# Nanobody mutations against a bacterial transcriptional repressor

The surface this nanobody covers on its target, a bacterial transcriptional repressor, is made of helices and neighboring loops. It mixes nonpolar residues, including proline, leucine and methionine, with charged arginine and glutamate.

Target sequence: MGVTSKRDAMVQGMREAGLKMTPQRLAIVGELADDPTHPTAQELYDRLQPAMPTMSFATVYNTLSALAEAGLVTPRALTTGGTRFDPNVVPHDHAVCDVCGVVTDIRRVDTPPVSVPDGFVIRAVERVYRGLCARCATA

Starting nanobody: QLQLVESGGGLVQAGGSMRLSCAASGSFSNALDGWHRQAPGKQRELVAAIIDDVLYEDDSVKGRFTISRDNTKNTVYLQMNSLKVEDTAVYYCARAVIGGEVKAYWGQGTQVTVSS

This is the structural model for those sequences.
């Protein structure tokens, strides 16, 4: 028994969710699954298109949308550069550097419950810590 | 450096069959392999692709061409059946190594000519 890679786990999740399997989609997943930076659709497209000239932006975006709908990635609005796709589905928080834009996963800790208006149903909580990464803080 | 060498092309009559081979040097993981073709005066187009056991075949060749991969020989095949004159092209194999810095490798091409 070996350790299942993040790529292989995501591919298995696609199969279990009944997503259509194509080599283009597997290439996108292969580039996304281990990427700690939570890339945008444009960033993934820019990496893949030179090696795969027939890869379209629509294919990349539609694949990410299908993965998000299946719960295999989480779309995040962490930076001003558009939606980022987070392949880590375990609950966690983020730290974002205000200077370089680097995104880091951080461990979620317990926080006190918040008061909400009567009748509001909380479906999700998202925490983002904004500041400076070590490199930018010591520049 | 990874090298890709195509073989198996040549002249065939319409309705015939031909098998292209693409031998790769070096080992790999997370590789997308594919066959492309370029007819005279046309843009290069993807014909078939494979990663893991998942296949793609372009609509123009579906049911007639089959891509396969033999990992023990590090070789990718294109079985072409029911060949048509419009299949005449230079056929190129390609490998994209995925995960981290994406890198693509191309063969030199092999001519396939289908005569009526």
């Amino acid at each position: 028994m070996g350790v299942t890679s993040k790529r292989d786990a995501m591919v298995q999740g696609m199969r279990e969710a009944g997503l259509k399997m194509t080599p283009q989609r597997l290439a996108i997943v292969g580039e996304l699954a281990d990427d700690p930076t939570h890339p945008t659709a444009q960033e993934l497209y820019d990496r893949l298109q030179p090696a795969m000239p027939t890869m379209s932006f629509a294919t990349v975006y539609n694949t990410l949308s299908a993965l998000a709908e299946a719960g295999l990635v989480t779309p995040r609005a962490l930076t001003t550069g558009g939606t980022r796709f987070d392949p880590n589905v375990v609950p966690h928080d983020h730290a974002v550097c205000d200077v370089c834009g680097v995104v880091t996963d951080i461990r979620r800790v317990d926080t006190p419950p918040v008061s909400v208006p009567d009748g509001f149903v909380i479906r999700a909580v998202e925490r983002v810590y904004r500041g400076l990464c070590a490199r930018c803080a010591t520049a | 450096q990874l090298q890709l060498v195509e073989s198996g092309g040549g002249l065939v009559q319409a309705g015939g069959s031909m098998r292209l081979s693409c031998a790769a040097s070096g080992s790999f993981s997370n590789a997308l392999d594919g066959w492309h073709r370029q007819a005279p005066g046309k843009q290069r187009e993807l014909v078939a692709a494979i990663i893991d056991d998942v296949l793609y075949e372009d609509d123009s060749v579906k049911g007639r061409f089959t891509i396969s991969r033999d990992n023990t020989k590090n070789t990718v095949y294109l079985q072409m059946n029911s060949l048509k004159v419009e299949d005449t092209a230079v056929y190129y194999c390609a490998r994209a190594v995925i995960g981290g810095e994406v890198k693509a490798y191309w063969g030199q091409g092999t001519q396939v000519t289908v005569s009526s």

All structures and binding changes here are predictions of a computational model, not measurements. Numbering runs sequentially along each chain, without an antibody scheme. Each step makes a mutation in the template, meaning the best binder so far, and is compared with it. CDR1, CDR2 and CDR3 are the binder's variable loops.

## Threonine in place of Leu55

What does threonine in place of Leu55 do in CDR2? The predicted effect is positive, and the mutation enters the template. Either residue only grazes target Pro23. Elsewhere, binder Leu32 loses its contact with target Pro23, as does binder Trp106 with target Pro53, so the contacts do not explain the gain.

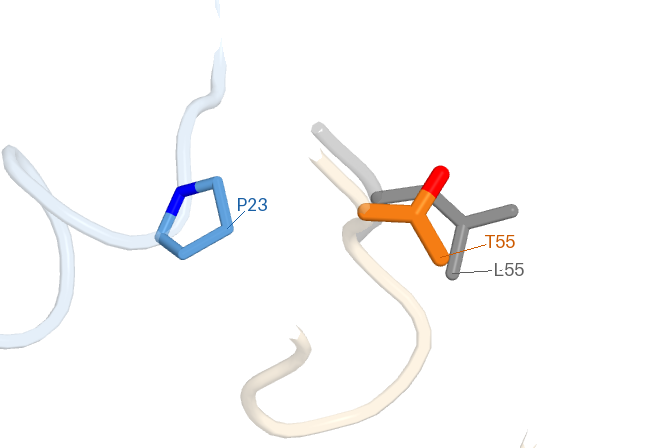
Threonine (orange) in place of Leu55 (gray), with target Pro23 in blue. These views use one predicted model apiece and draw its polar contacts as dashes; the description keeps to bonds found in a majority of the models.

## Valine in place of Ile51

How does valine in place of Ile51 fare? Its predicted effect is strongly negative. In the template, this CDR2 isoleucine rests against target Pro23 and Leu26, whereas the variant cannot be placed reliably on the target. Valine is just one carbon smaller, which suggests that this nonpolar patch needs isoleucine's full reach.

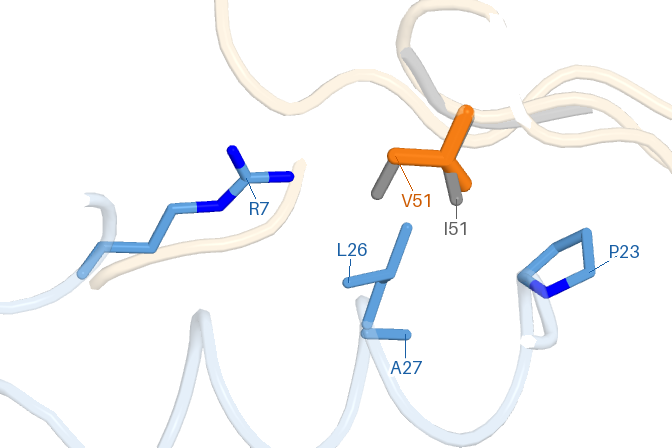
Valine in place of Ile51, with target Arg7, Pro23, Leu26 and Ala27.

## Histidine in place of Val102

What follows from histidine in place of Val102, in CDR3? The predicted effect is negative. Valine lies against target Glu31 and Arg47, but histidine keeps only Arg47, and the backbone of binder Gly100 loses its hydrogen bond to target Glu31. The larger ring may push the loop away from that glutamate.

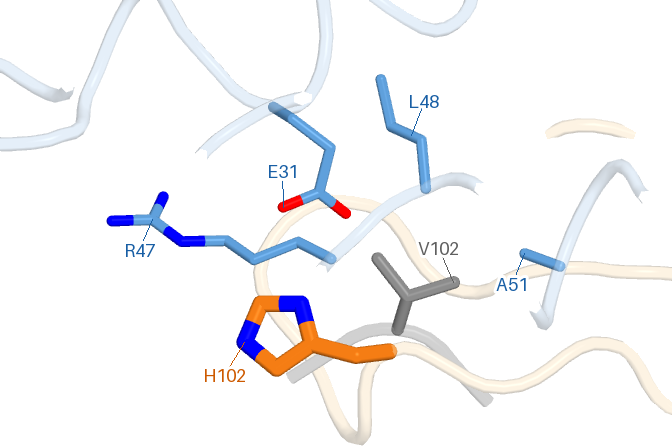
Histidine in place of Val102, with target Glu31, Arg47, Leu48 and Ala51.

## Histidine in place of Val54

And histidine in place of Val54, in CDR2? This step has a large negative predicted effect. Valine nestles against target Met21, Thr22, Pro23 and Leu26, where a loop meets a helix. With histidine, no dependable binding arrangement emerges, perhaps because a polar ring fits this mostly nonpolar corner poorly.

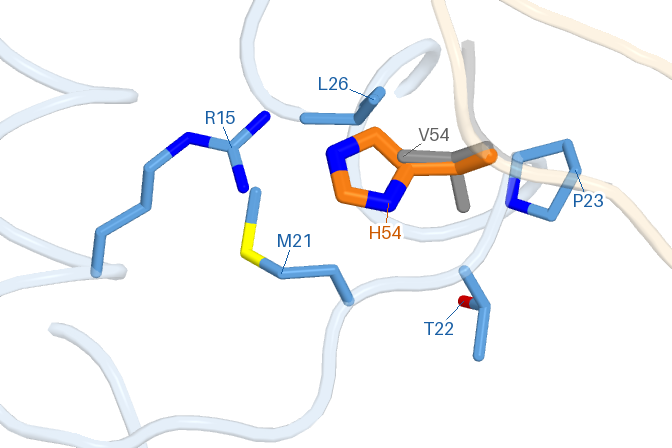
Histidine in place of Val54, laid onto the template's pose beside target Met21, Thr22, Pro23 and Leu26.

## Asparagine in place of Gly100

What happens with asparagine in place of Gly100? The predicted effect is sharply negative. This CDR3 glycine hydrogen-bonds through its backbone to target Glu31, while the variant's position on the target is uncertain. Glycine allows backbone angles that other residues find costly, and the loop may need that freedom here.

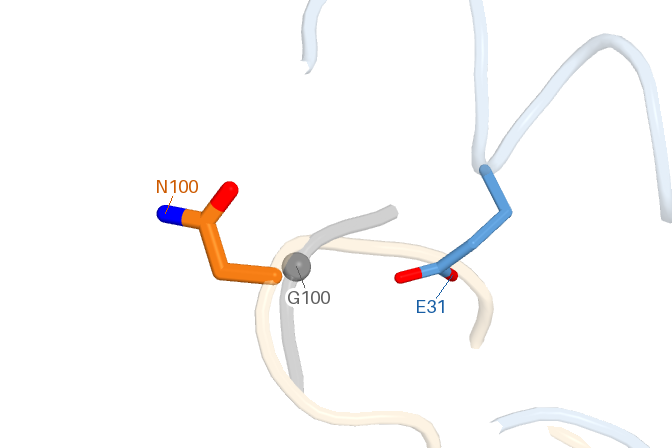
Asparagine in place of Gly100, with target Glu31.

## Isoleucine in place of Val54

How does isoleucine in place of Val54 compare? The predicted effect is about neutral, and the template keeps valine. Isoleucine meets the same target residues: Met21, Thr22, Pro23 and Leu26. The site seems to accept a slightly larger branched hydrocarbon without rewarding the extra carbon.

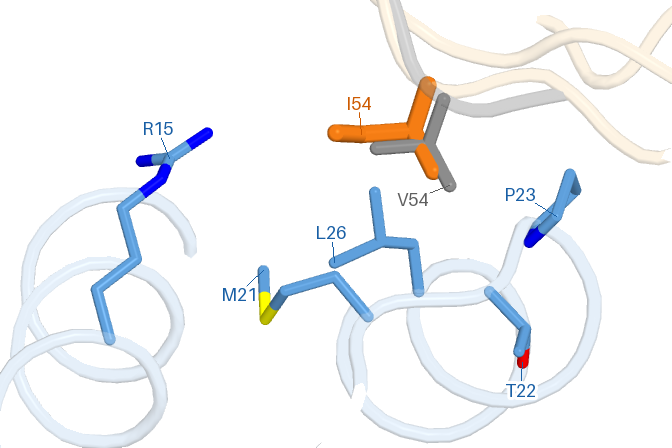
Isoleucine in place of Val54, with target Met21, Thr22, Pro23 and Leu26.

## Glutamate in place of Ile51

What comes of glutamate in place of Ile51? A strongly negative effect is predicted. Isoleucine covers target Pro23 and Leu26, but the glutamate variant yields no trustworthy complex. Burying a charge there is probably costly. Together with the valine result, this suggests that both size and nonpolar character matter.

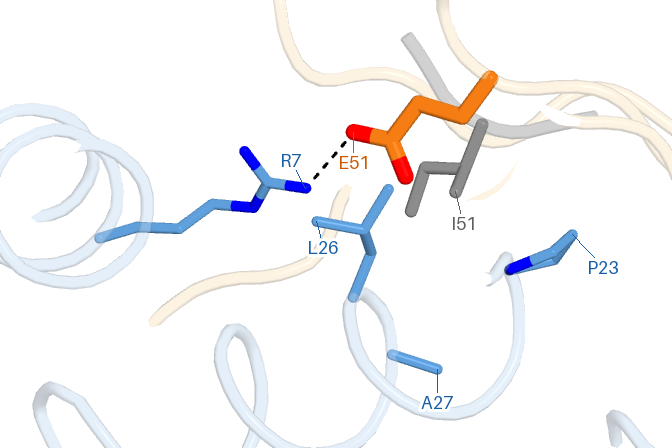
Glutamate in place of Ile51, with target Arg7, Pro23, Leu26 and Ala27.

## Arginine in place of Ile98

How does CDR3 respond to arginine in place of Ile98? The predicted effect is negative. Isoleucine lies along a target helix at Ala27, Gly30 and Glu31. Arginine still touches target Gly30, hydrogen-bonds to its backbone and forms a salt bridge with target Asp34. However, binder Gly99 and Gly100 lose their backbone hydrogen bonds to target Glu31. The new polar contacts apparently do not repay the lost bonds and packing.

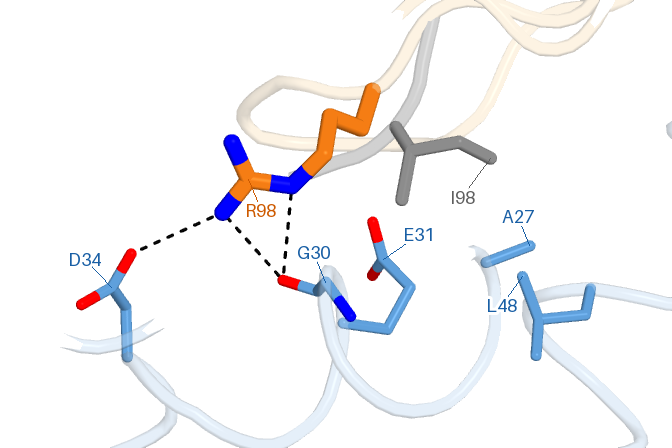
Arginine in place of Ile98, with target Ala27, Gly30, Glu31 and Asp34.

## Glycine in place of Glu101

What does glycine in place of Glu101 bring to CDR3? Here the predicted effect is positive, and the variant becomes the template. The glutamate has no lasting contact with the target. Glycine makes a backbone hydrogen bond to target Glu31, while binder Gly100 gives up its own. Since the bond merely moves, the gain may come from added flexibility or from removing a negative charge near the target's glutamate.

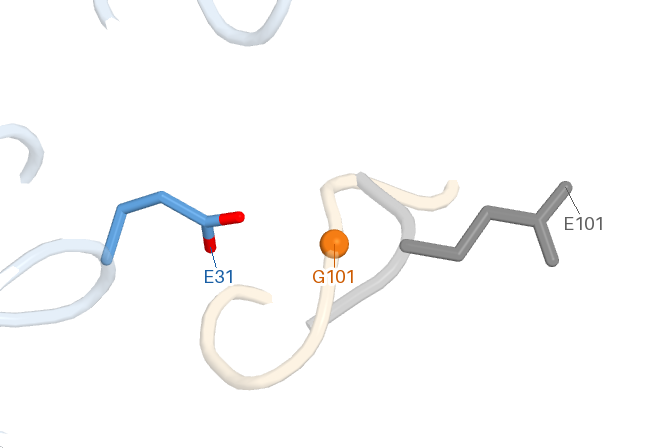
Glycine in place of Glu101, with target Glu31.

## Lysine in place of Val54

What about lysine in place of Val54? The effect on predicted binding is large and negative. Valine's fit against target Met21, Thr22, Pro23 and Leu26 gives way to a complex that cannot be modelled with confidence. Alongside histidine and isoleucine, the long, charged lysine points to a preference for compact, nonpolar side chains.

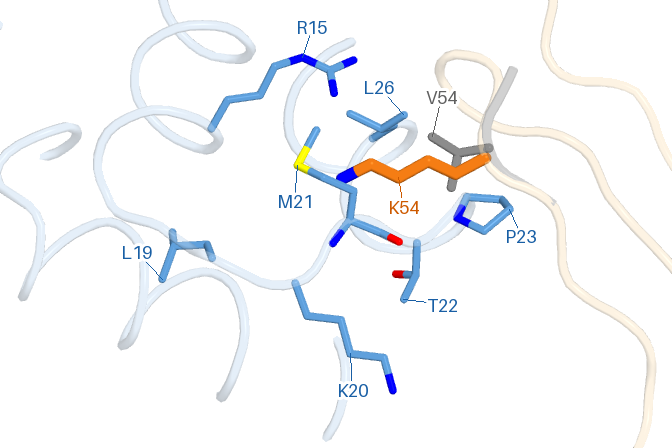
Lysine in place of Val54, laid onto the template's pose near target Arg15, Met21, Thr22, Pro23 and Leu26.

## Tryptophan in place of Ile50

Where does tryptophan in place of Ile50 lead? The predicted effect is strongly negative. This CDR2 isoleucine only brushes target Pro23, and tryptophan makes no persistent contact. So small a loss hardly explains the result. The bulky ring may disturb the loop that presents binder Ile51 and Val54.

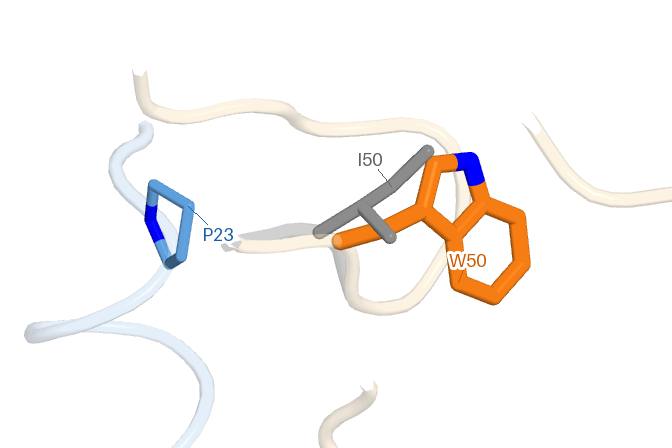
Tryptophan in place of Ile50, with target Pro23.

## Glutamine in place of Gly99

How does glutamine in place of Gly99 turn out? Its predicted effect is heavily negative. Glycine's backbone hydrogen-bonds to target Glu31, whereas glutamine scarcely reaches that residue, and binder Val102 loses contact with it too. A side chain here probably alters the way CDR3 turns around the glutamate.

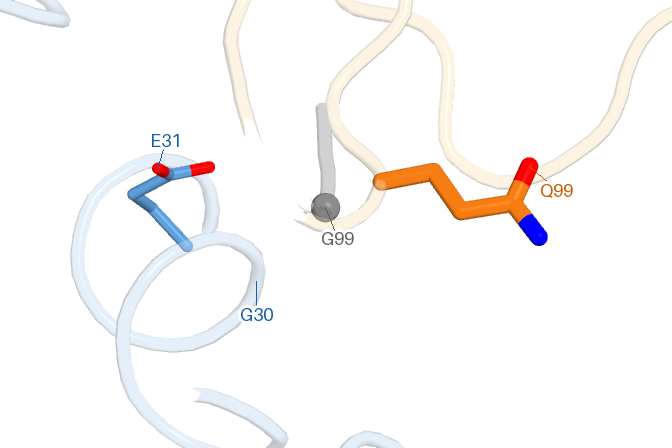
Glutamine in place of Gly99, with target Gly30 and Glu31.

## Aspartate in place of Ile50

What results from aspartate in place of Ile50? The model predicts a large negative effect. Isoleucine's faint touch on target Pro23 disappears, and aspartate holds no stable contact, which again explains little. Aspartate is small, so bulk cannot be the only concern, and its charge may unsettle the binder's own packing.

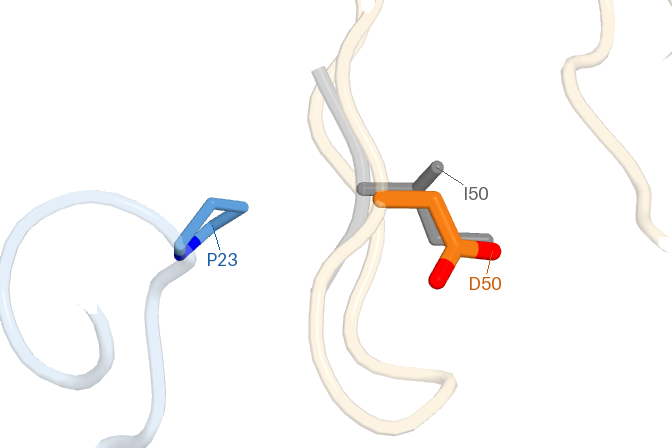
Aspartate in place of Ile50, with target Pro23.

## Threonine in place of Ile50

And threonine in place of Ile50? Predicted binding is essentially unchanged, and isoleucine stays in the template. Threonine also gives up the light contact with target Pro23, so that contact seems dispensable. Unlike tryptophan and aspartate, threonine shares isoleucine's branch at the beta carbon, a shape that may support the local fold.

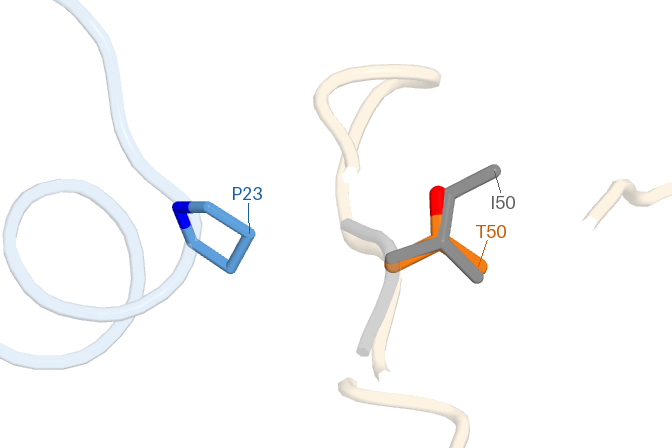
Threonine in place of Ile50, with target Pro23.

## Leucine in place of Ile98

What does leucine in place of Ile98 do? The predicted effect is positive, and the mutation is carried forward. Leucine stays against target Ala27 and Gly30 but leaves Glu31. Elsewhere, binder Asn30 in CDR1 now touches target Gly30 and hydrogen-bonds to its backbone, and binder Leu46 in the framework meets target Pro53. Moving the side chain's branch may let the binder settle more favorably while, unlike arginine, keeping this position nonpolar.

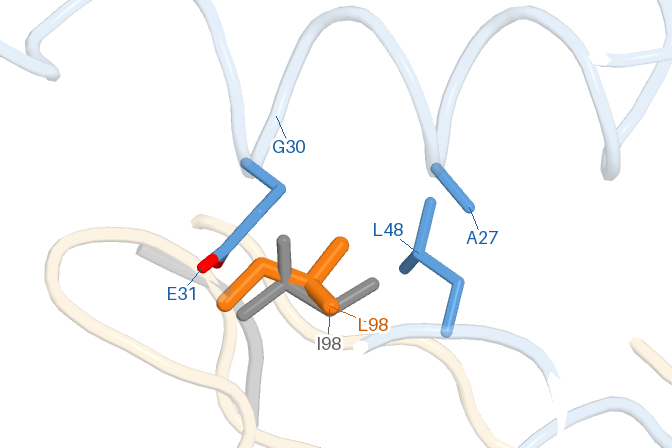
Leucine in place of Ile98, with target Ala27, Gly30, Glu31 and Leu48.

## Asparagine in place of Gly101

How does asparagine in place of Gly101 fare? The mutation has a negative predicted effect, so glycine stays. Either residue makes the backbone hydrogen bond to target Glu31, and binder His36 replaces binder Leu46 against target Pro53. These contacts offer no clear explanation. Glycine's advantage over both glutamate and uncharged asparagine hints that backbone freedom matters here.

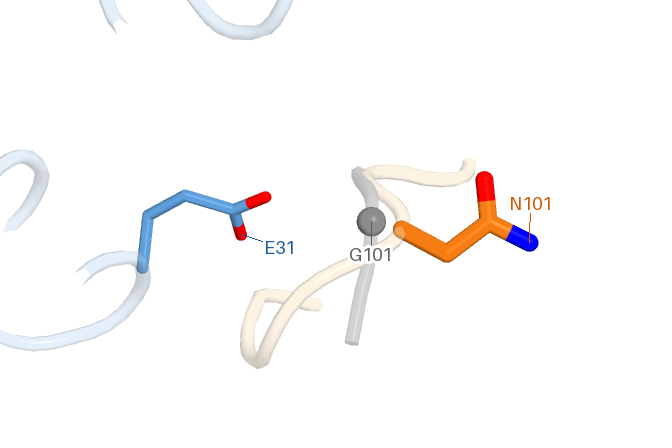
Asparagine in place of Gly101, with target Glu31.

## The resulting design

The best design carries threonine in place of Leu55, glycine in place of Glu101 and leucine in place of Ile98. Relative to the start, their combined predicted effect is strongly positive, and the interface is modelled with moderate confidence.

Final sequence: QLQLVESGGGLVQAGGSMRLSCAASGSFSNALDGWHRQAPGKQRELVAAIIDDVTYEDDSVKGRFTISRDNTKNTVYLQMNSLKVEDTAVYYCARAVLGGGVKAYWGQGTQVTVSS

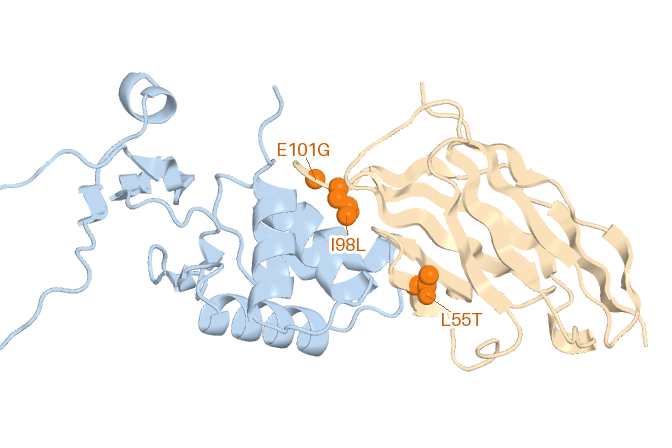
The whole final complex, with the target pale blue, the binder pale orange and the side chains that differ from the start as orange spheres.

## What this target wants from a binder

In CDR2, the predictions favor branched, nonpolar side chains against target Pro23 and Leu26: isoleucine at binder position 51, and valine or isoleucine at 54. Position 50 seems to play a supporting role and accepts isoleucine or threonine, while 55 does better with threonine than leucine for unclear reasons. Binder Asp52 forms a salt bridge with target Arg7 and binder Tyr56 leans on target Pro23, though no step tests either.

In CDR3, they favor leucine at 98 against target Ala27 and Gly30, followed by glycines at 99 to 101, a stretch that offers backbone hydrogen bonds to target Glu31. Valine suits 102, where it meets target Glu31, Arg47 and Leu48.

The predictions argue against shortening or charging the side chain at binder position 51, and against histidine or lysine at 54, tryptophan or aspartate at 50, and added side chains in the glycine stretch. They also disfavor arginine at 98 and histidine at 102, each of which costs the loop backbone hydrogen bonding to target Glu31.